User: The target is a DUF4890 domain-containing protein from Flavobacteriales.

Target sequence: MKKIASILVLVFGFTFTTQAQKKRKDKRPNFSVEQRTELAVKKMTLDLDLSEKQQDEIKPLLMNQAAERKAAMEKRKALRDEDKKPSADELFAMRSQQLEAKIEFKNKMKDILKAEQFEKFEKMNEERKQKGKKMMKRKRMKKRMENRRER

Starting minibinder: EEEEEELDERRERLVDMFLDLEEKYGEEFAEEIFFAISGDDPEGIVELEDEEEMDEVEEAFEEFEARNA

Co-folded model of the target and the binder:
Amino acid sequence: MKKIASILVLVFGFTFTTQAQKKRKDKRPNFSVEQRTELAVKKMTLDLDLSEKQQDEIKPLLMNQAAERKAAMEKRKALRDEDKKPSADELFAMRSQQLEAKIEFKNKMKDILKAEQFEKFEKMNEERKQKGKKMMKRKRMKKRMENRRER
Amino acid sequence: EEEEEELDERRERLVDMFLDLEEKYGEEFAEEIFFAISGDDPEGIVELEDEEEMDEVEEAFEEFEARNA
Repeated sequence: MKKIASILVLVFGFTFTTQAQKKRKDKRPNFSVEQRTELAVKKMTLDLDLSEKQQDEIKPLLMNQAAERKAAMEKRKALRDEDKKPSADELFAMRSQQLEAKIEFKNKMKDILKAEQFEKFEKMNEERKQKGKKMMKRKRMKKRMENRRER
Repeated sequence: EEEEEELDERRERLVDMFLDLEEKYGEEFAEEIFFAISGDDPEGIVELEDEEEMDEVEEAFEEFEARNA
């Protein structure tokens, strides 16, 4: 609770101020890629106690990652607006590229972080994944129980 | 405290939308749809932190349902 909640609270702190003005997507303030990267570096510094040198080395990695995520999101939006679906080959390429990017990012972080920092980084990622899997499993089971009781 | 709960409520609504697609079209098809929309695995829904991305995923799910209903 406390460790995981602290990570989530920091992220919430960055996004909640725009929510009061948000009624539709076109009126929401957009942070630039640079601003989002600065926030991500600060969050990581809080989580891992990054040195200034480590922050400087990680910043360009996160900047590239954020820019790629935003560009991909915009491209998918454009395809949906044109009622186009990715082909099976395109989906495979997207998945392959995603995994390659994750591998590259992990290796670079391992080179930048001290062993103890990297272990904590990986543990935090794993805990987030397990929390998500548990929630999905709980909701699936609840849905199955509801369907059976109606019979 | 309250902002954290609001964001978690958004995540849970997105999971519910995903599970509705899963029930309707099957697990593998729902996972392919989510990946095509978000570039992530469905467990990534609970890790979403950016409200802009949450908006995009939500909009994409709604558009898909409207087209395939």

Reply: Every structure and binding effect described here comes from computation, not experiment.

User: Does Asp55→Ser make the binder bind the target better?

Reply: No, predicted binding stays about the same. Neither side chain at this helix 4 position keeps a steady contact with the target. The pose shifts, and binder Glu59 loses its salt bridge to target Lys77. The starting design remains the reference, the best so far, on which each step builds.

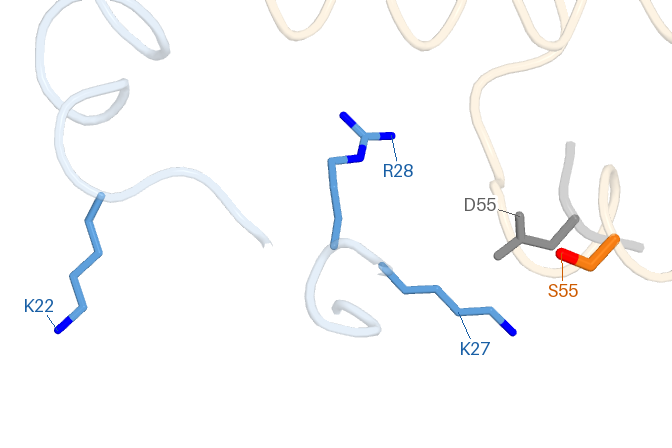
Asp55→Ser with target Lys22, Lys27 and Arg28, showing the old side chain in gray, the new one in orange and target residues in blue. Each close-up shows one of several predicted models, with close polar atoms joined by dashes; the description keeps to bonds found in a majority of the models.

User: Would Ser38→Met + Glu51→Gly hurt the binder's grip?

Reply: No, binding is expected to hold steady. In helix 2, Ser38 only grazes target Arg76, while Met38 hydrogen-bonds to it through the backbone. Position 51 stays peripheral. Elsewhere, binder Gly39 loses its backbone hydrogen bond to target Gln98 and helix 4 sheds contacts, perhaps offsetting any gain. Neither swap is kept.

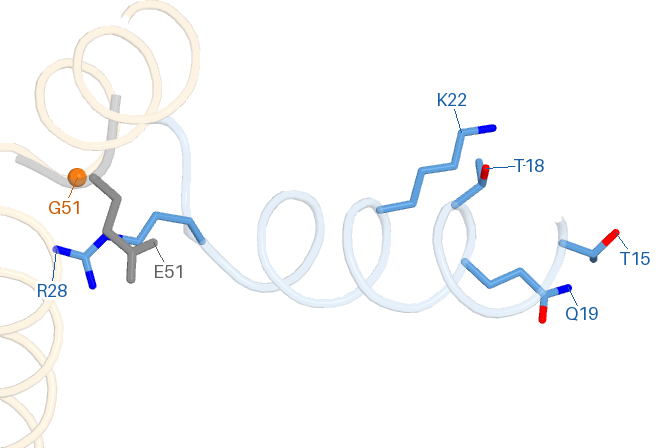
Glu51→Gly with target Thr15, Thr18 and Arg28.

User: Does Asp40→Glu + Glu52→Tyr outperform the reference?

Reply: No, they are predicted to perform alike. Loop residue 40, previously marginal, gains a salt bridge to target Arg69, and residue 52 leaves target Met73 for Asn30 and Arg36. Binder Glu56 and Glu59 lose their bridges to target Arg80 and Lys77, so this looks like an even trade. The reference stands.

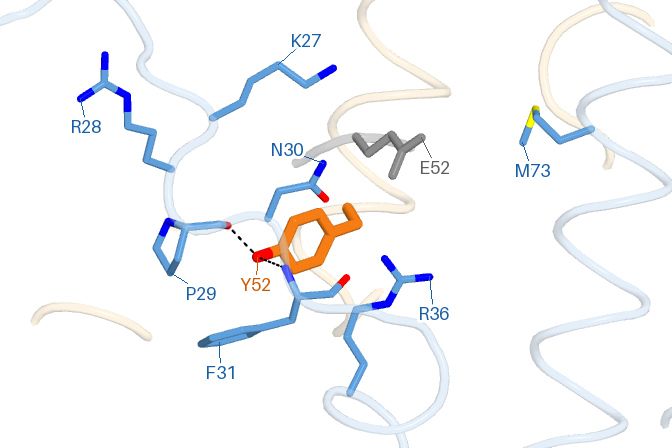
Glu52→Tyr with target Asn30, Arg36 and Met73.

User: Ala36→Leu + Glu56→Phe: good idea or bad idea for binding?

Reply: Neither, really. Modelled binding holds steady. In helix 2, Leu36 rests against target Pro86 and Leu91, where alanine made only slight contact. In helix 4, Phe56 lies along target Met73, Lys77 and Arg80 but cannot keep glutamate's salt bridge to Arg80. The added hydrophobic bulk brings no net gain and is dropped.

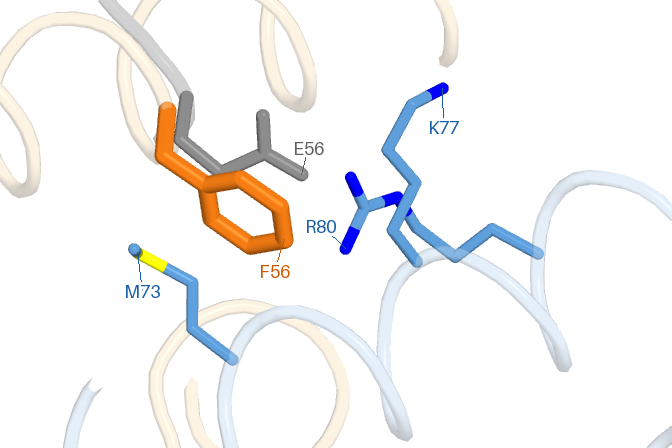
Glu56→Phe with target Met73, Lys77 and Arg80.

User: What about Leu7→Met + Glu51→Thr? Worth it?

Reply: Not for binding; no change is expected. Position 7, in the opening loop, has no lasting contact either way, and position 51 goes from brushing target Thr15 to brushing Asn30. Binder Val46 and Glu52 slip off target Gly132 and Met73. The reference is unchanged.

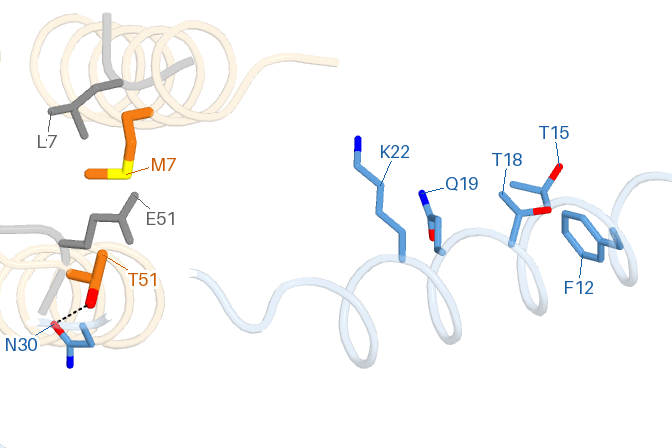
Leu7→Met + Glu51→Thr with target Thr15, Thr18 and Asn30.

User: Does Glu27→Asp + Asp55→Trp improve recognition of the target?

Reply: No, computed recognition is unaffected. The shorter Asp27 loses a faint touch on target Arg140. Trp55 reaches target Lys27, Arg28 and Pro29, where aspartate held nothing, and binder Glu56 and Glu59 pair with that arginine, Glu59 at the expense of target Lys77. New contacts need not mean a better design, and neither swap carries forward.

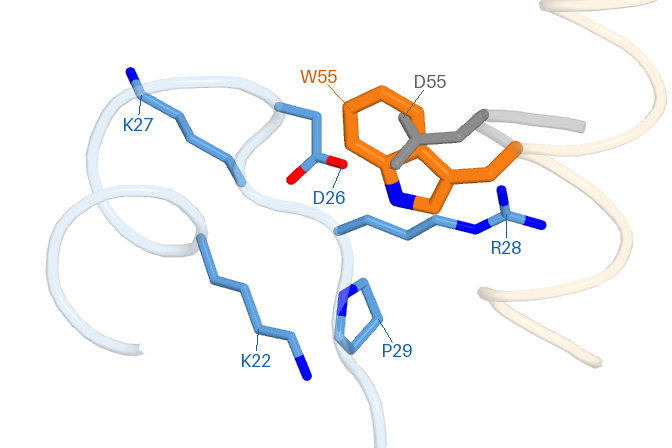
Asp55→Trp with target Lys27, Arg28 and Pro29.

User: Does Glu3→Ser + Ile37→Thr make it bind better?

Reply: No, predicted binding is much the same. Near the binder's N-terminus, Ser3 gains a hydrogen bond to target Arg28. Thr37, like isoleucine, only skims target Arg76 and Arg80, and binder Glu52 comes away from target Met73. The starting design is still the reference.

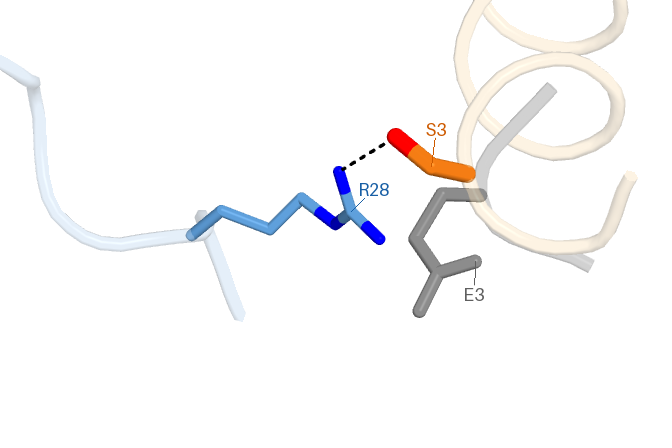
Glu3→Ser with target Arg28, the old binder overlaid on the new pose.

User: Would Glu12→Val + Glu56→Asn weaken the binder's grip?

Reply: No, it is predicted to improve it. In helix 1, Glu12 lay against target Met135 and Lys139, whereas Val12 just brushes Lys139. Asn56 stays on target Met73, leaves Lys77, and replaces the salt bridge to Arg80 with a hydrogen bond.

As the pose shifts, binder Leu7 meets target Met135, binder Glu43 meets target Gly132, and binder Asp40 pairs with target Arg69, though helix 1 gives up some salt bridges. The benefit may come from this resettling, but neither swap can be credited alone. Both enter the new reference.

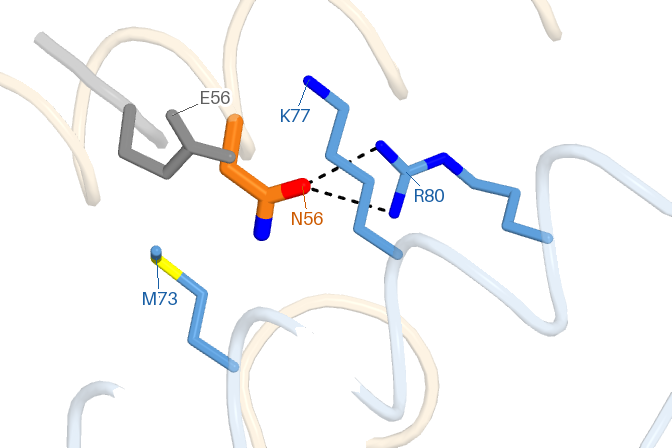
Glu56→Asn with target Met73, Lys77 and Arg80.

User: Does Asp40→Ile + Glu43→Tyr outperform that reference?

Reply: No, the two are modelled to bind alike. In helix 3, Tyr43 keeps glutamate's contacts with target Gly132 and Lys133 and adds Met136. Uncharged Ile40 forfeits the bridge to target Arg69, and binder residues 37 to 39 lose their backbone hydrogen bonds to target Arg76 and Gln98. Gains and losses may cancel. The pair is set aside.

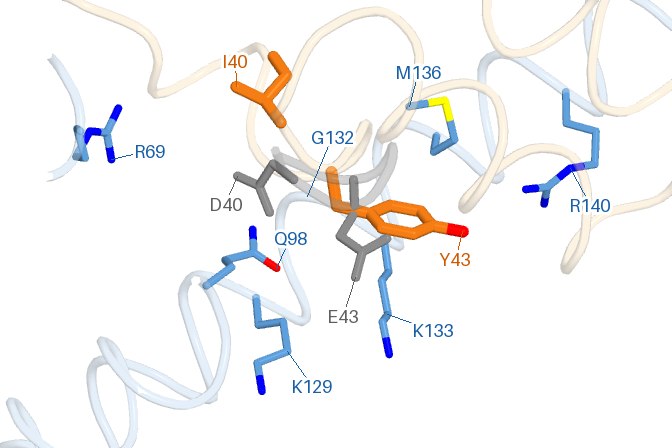
Asp40→Ile + Glu43→Tyr with target Arg69, Gly132, Lys133 and Met136.

User: Ser38→Gly: good or bad for binding?

Reply: Bad; predicted binding drops. The backbone hydrogen bond at position 38 moves from target Arg76 to Gln98, and binder Ile37 also lets go of that arginine. Glycine's flexibility may loosen the end of helix 2, and new contacts along helix 1 apparently do not compensate. Ser38 stays.

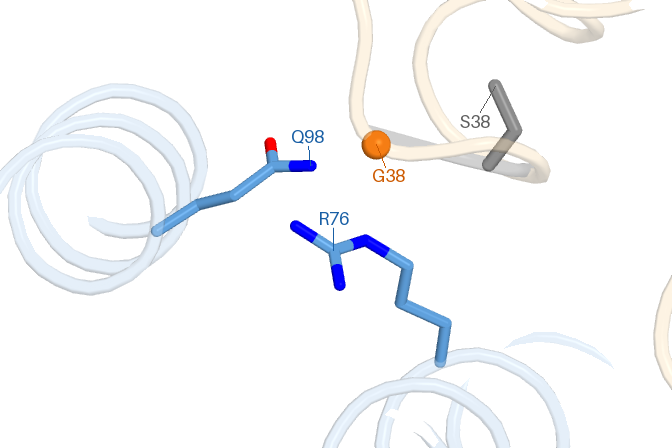
Ser38→Gly with target Arg76 and Gln98, the old binder overlaid on the new pose.

User: Is Asp20→Tyr + Leu48→Ala worth making?

Reply: Probably not; binding is predicted to fall sharply. Asp20 in helix 1 bridges to target Lys143, while Tyr20 finds no steady partner. Shortening loop residue 48 removes a light touch on target Arg69. In the shifted pose, binder Asp40 and Glu47 also lose their bridges to target Arg69 and Arg128, although others form. Lost charge pairing is a plausible cause, but the swaps' effects cannot be separated. Both are discarded.

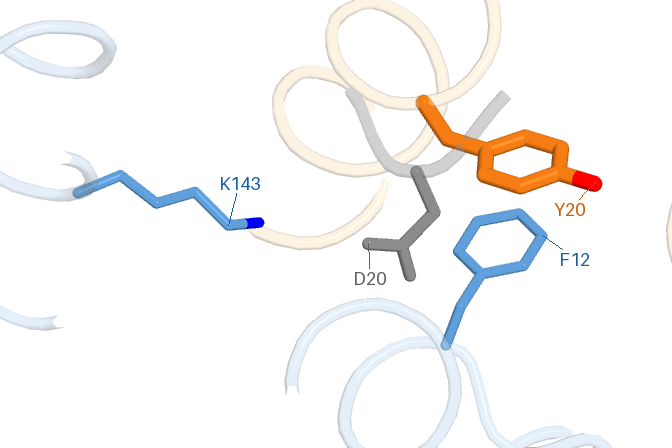
Asp20→Tyr with target Phe12 and Lys143.

User: Does Ser38→Asp confer better recognition?

Reply: No, computed recognition worsens. Position 38 trades its backbone bond to target Arg76 for a salt bridge to Arg69, seemingly displacing binder Asp40 from that partner. Binder Gly39 and Asp41 also lose their links to target Gln98 and Arg95. Even on so basic a surface, another acid may just compete with its neighbours. The reference keeps serine.

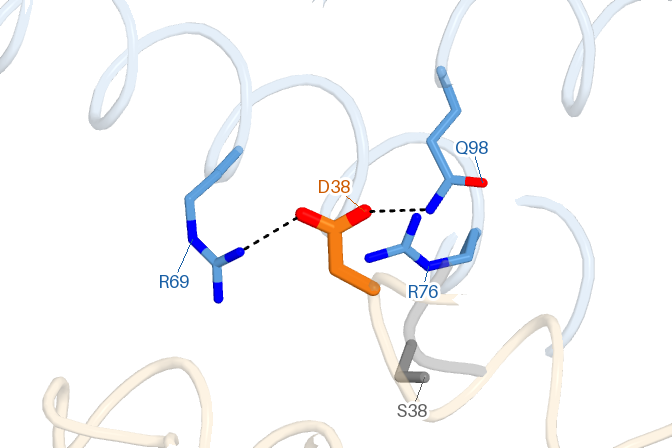
Ser38→Asp with target Arg69, Arg76 and Gln98.

User: Does Glu47→Phe make the binder bind better?

Reply: Yes, predicted binding goes up. This helix 3 position loses its salt bridge to target Arg128, but the ring still lies against that residue and also covers Gly132. Glycine leaves a helix surface exposed, which probably suits a flat aromatic group. The pose shifts too, pairing binder Glu27 with target Arg140 and Arg144. Made alone, this swap earns the credit and joins the reference.

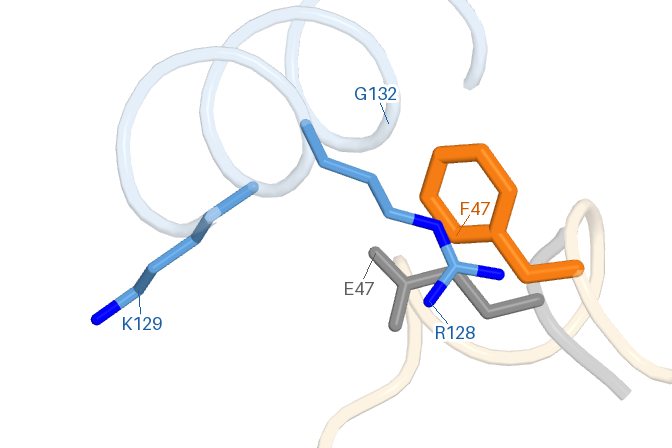
Glu47→Phe with target Arg128, Lys129 and Gly132.

User: Would Glu49→Asn + Glu51→Arg hurt its hold on the target?

Reply: No, binding is expected to stay level. Loop residue 49 loses its salt bridge to target Arg36. Arg51 keeps the contact with target Asn30 and adds hydrogen bonds to the target backbone at Asp26 and Arg28, while binder Glu27 parts from target Arg144. The exchange appears even, and the reference stands.

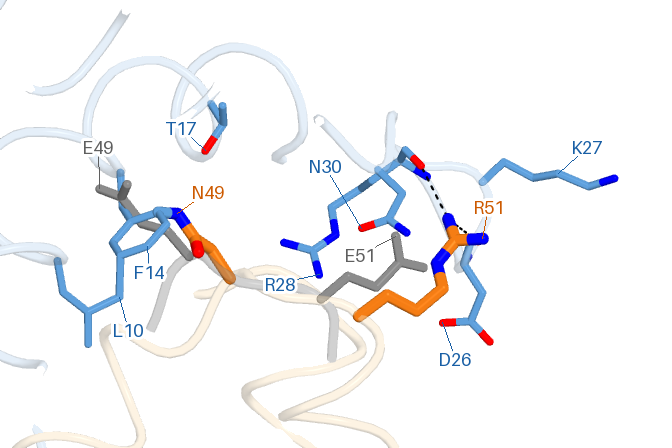
Glu49→Asn + Glu51→Arg with target Asp26, Arg28 and Asn30.

User: Does Asp8→Glu + Glu9→Ala outperform the reference?

Reply: No, it is predicted to underperform by a wide margin. These residues sit where helix 1 begins. Position 8 has no stable contact in either form, and Ala9 loses only a glancing one with target Lys23. The pose shifts and binder Leu7 leaves target Met135, but the contacts do not really explain so large a drop. Neither swap is kept.

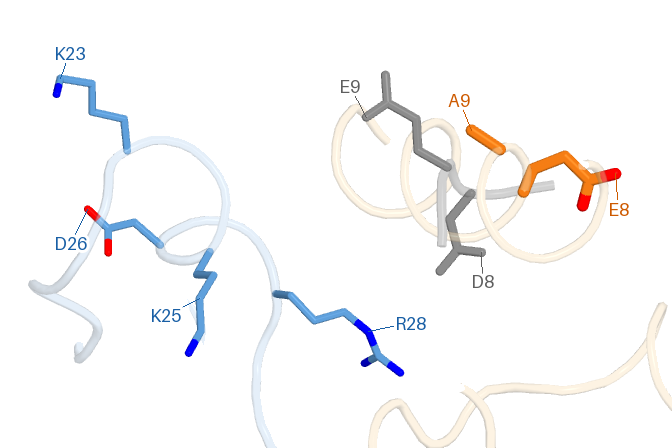
Asp8→Glu + Glu9→Ala with target Lys23, Lys25, Asp26 and Arg28.

User: Glu43→Tyr + Gly44→Glu: good idea or bad idea?

Reply: Good idea; predicted affinity rises. Tyr43 retains the contacts with target Gly132 and Lys133 and extends to Lys129. Glu44, where glycine had no steady contact, forms a salt bridge to target Arg128, the partner that binder Glu47 once held. Tyr43 gave no gain alongside Ile40 on an earlier reference, so the benefit could come from Glu44, from keeping Asp40, or from the combination. Both swaps are kept.

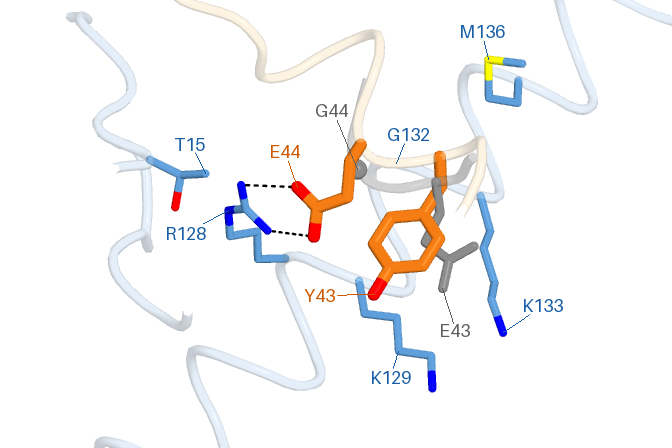
Glu43→Tyr + Gly44→Glu with target Arg128, Lys129, Gly132 and Lys133.

User: Which design is best overall?

Reply: The one carrying Glu12→Val + Glu43→Tyr + Gly44→Glu + Glu47→Phe + Glu56→Asn. It is predicted to bind far better than the start, with a confidently modelled interface.

Final sequence: EEEEEELDERRVRLVDMFLDLEEKYGEEFAEEIFFAISGDDPYEIVFLEDEEEMDNVEEAFEEFEARNA

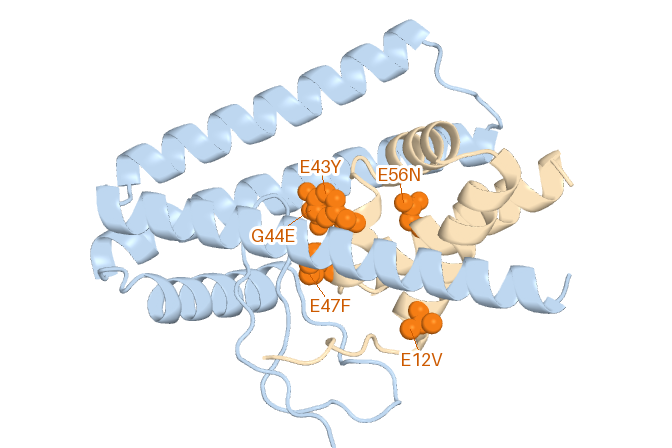
The final complex, with the target in pale blue, the binder in pale orange and the side chains that differ from the start as orange spheres.

User: What does this target want from a binder?

Reply: The predictions favor well-placed acids facing its lysines and arginines. Binder Asp20 pairs with target Lys143, and, in the same binder-to-target order, Glu22 and Glu27 with Arg140, Asp40 and Glu53 with Arg69, Glu44 with Arg128, Asp50 with Arg36, and Glu63 with Arg80.

They also favor aromatic rings at binder positions 43 and 47, around target Gly132. Nonpolar binder residues Leu7, Val15, Phe18 and Val46 cover target Met135 and Met136, and binder Phe35 sits against target Met94, Arg95 and Gln98. Not every acid is needed, since neutral Val12 and Asn56 together are preferred to the binder's original glutamates.

The predictions argue against glycine or aspartate at binder position 38. Both lose the backbone bond to target Arg76 that serine and methionine can make. They weigh strongly against Asp20→Tyr + Leu48→Ala and Asp8→Glu + Glu9→Ala, each judged only as a pair, and show no net reward in the steps that add contacts around target Arg28.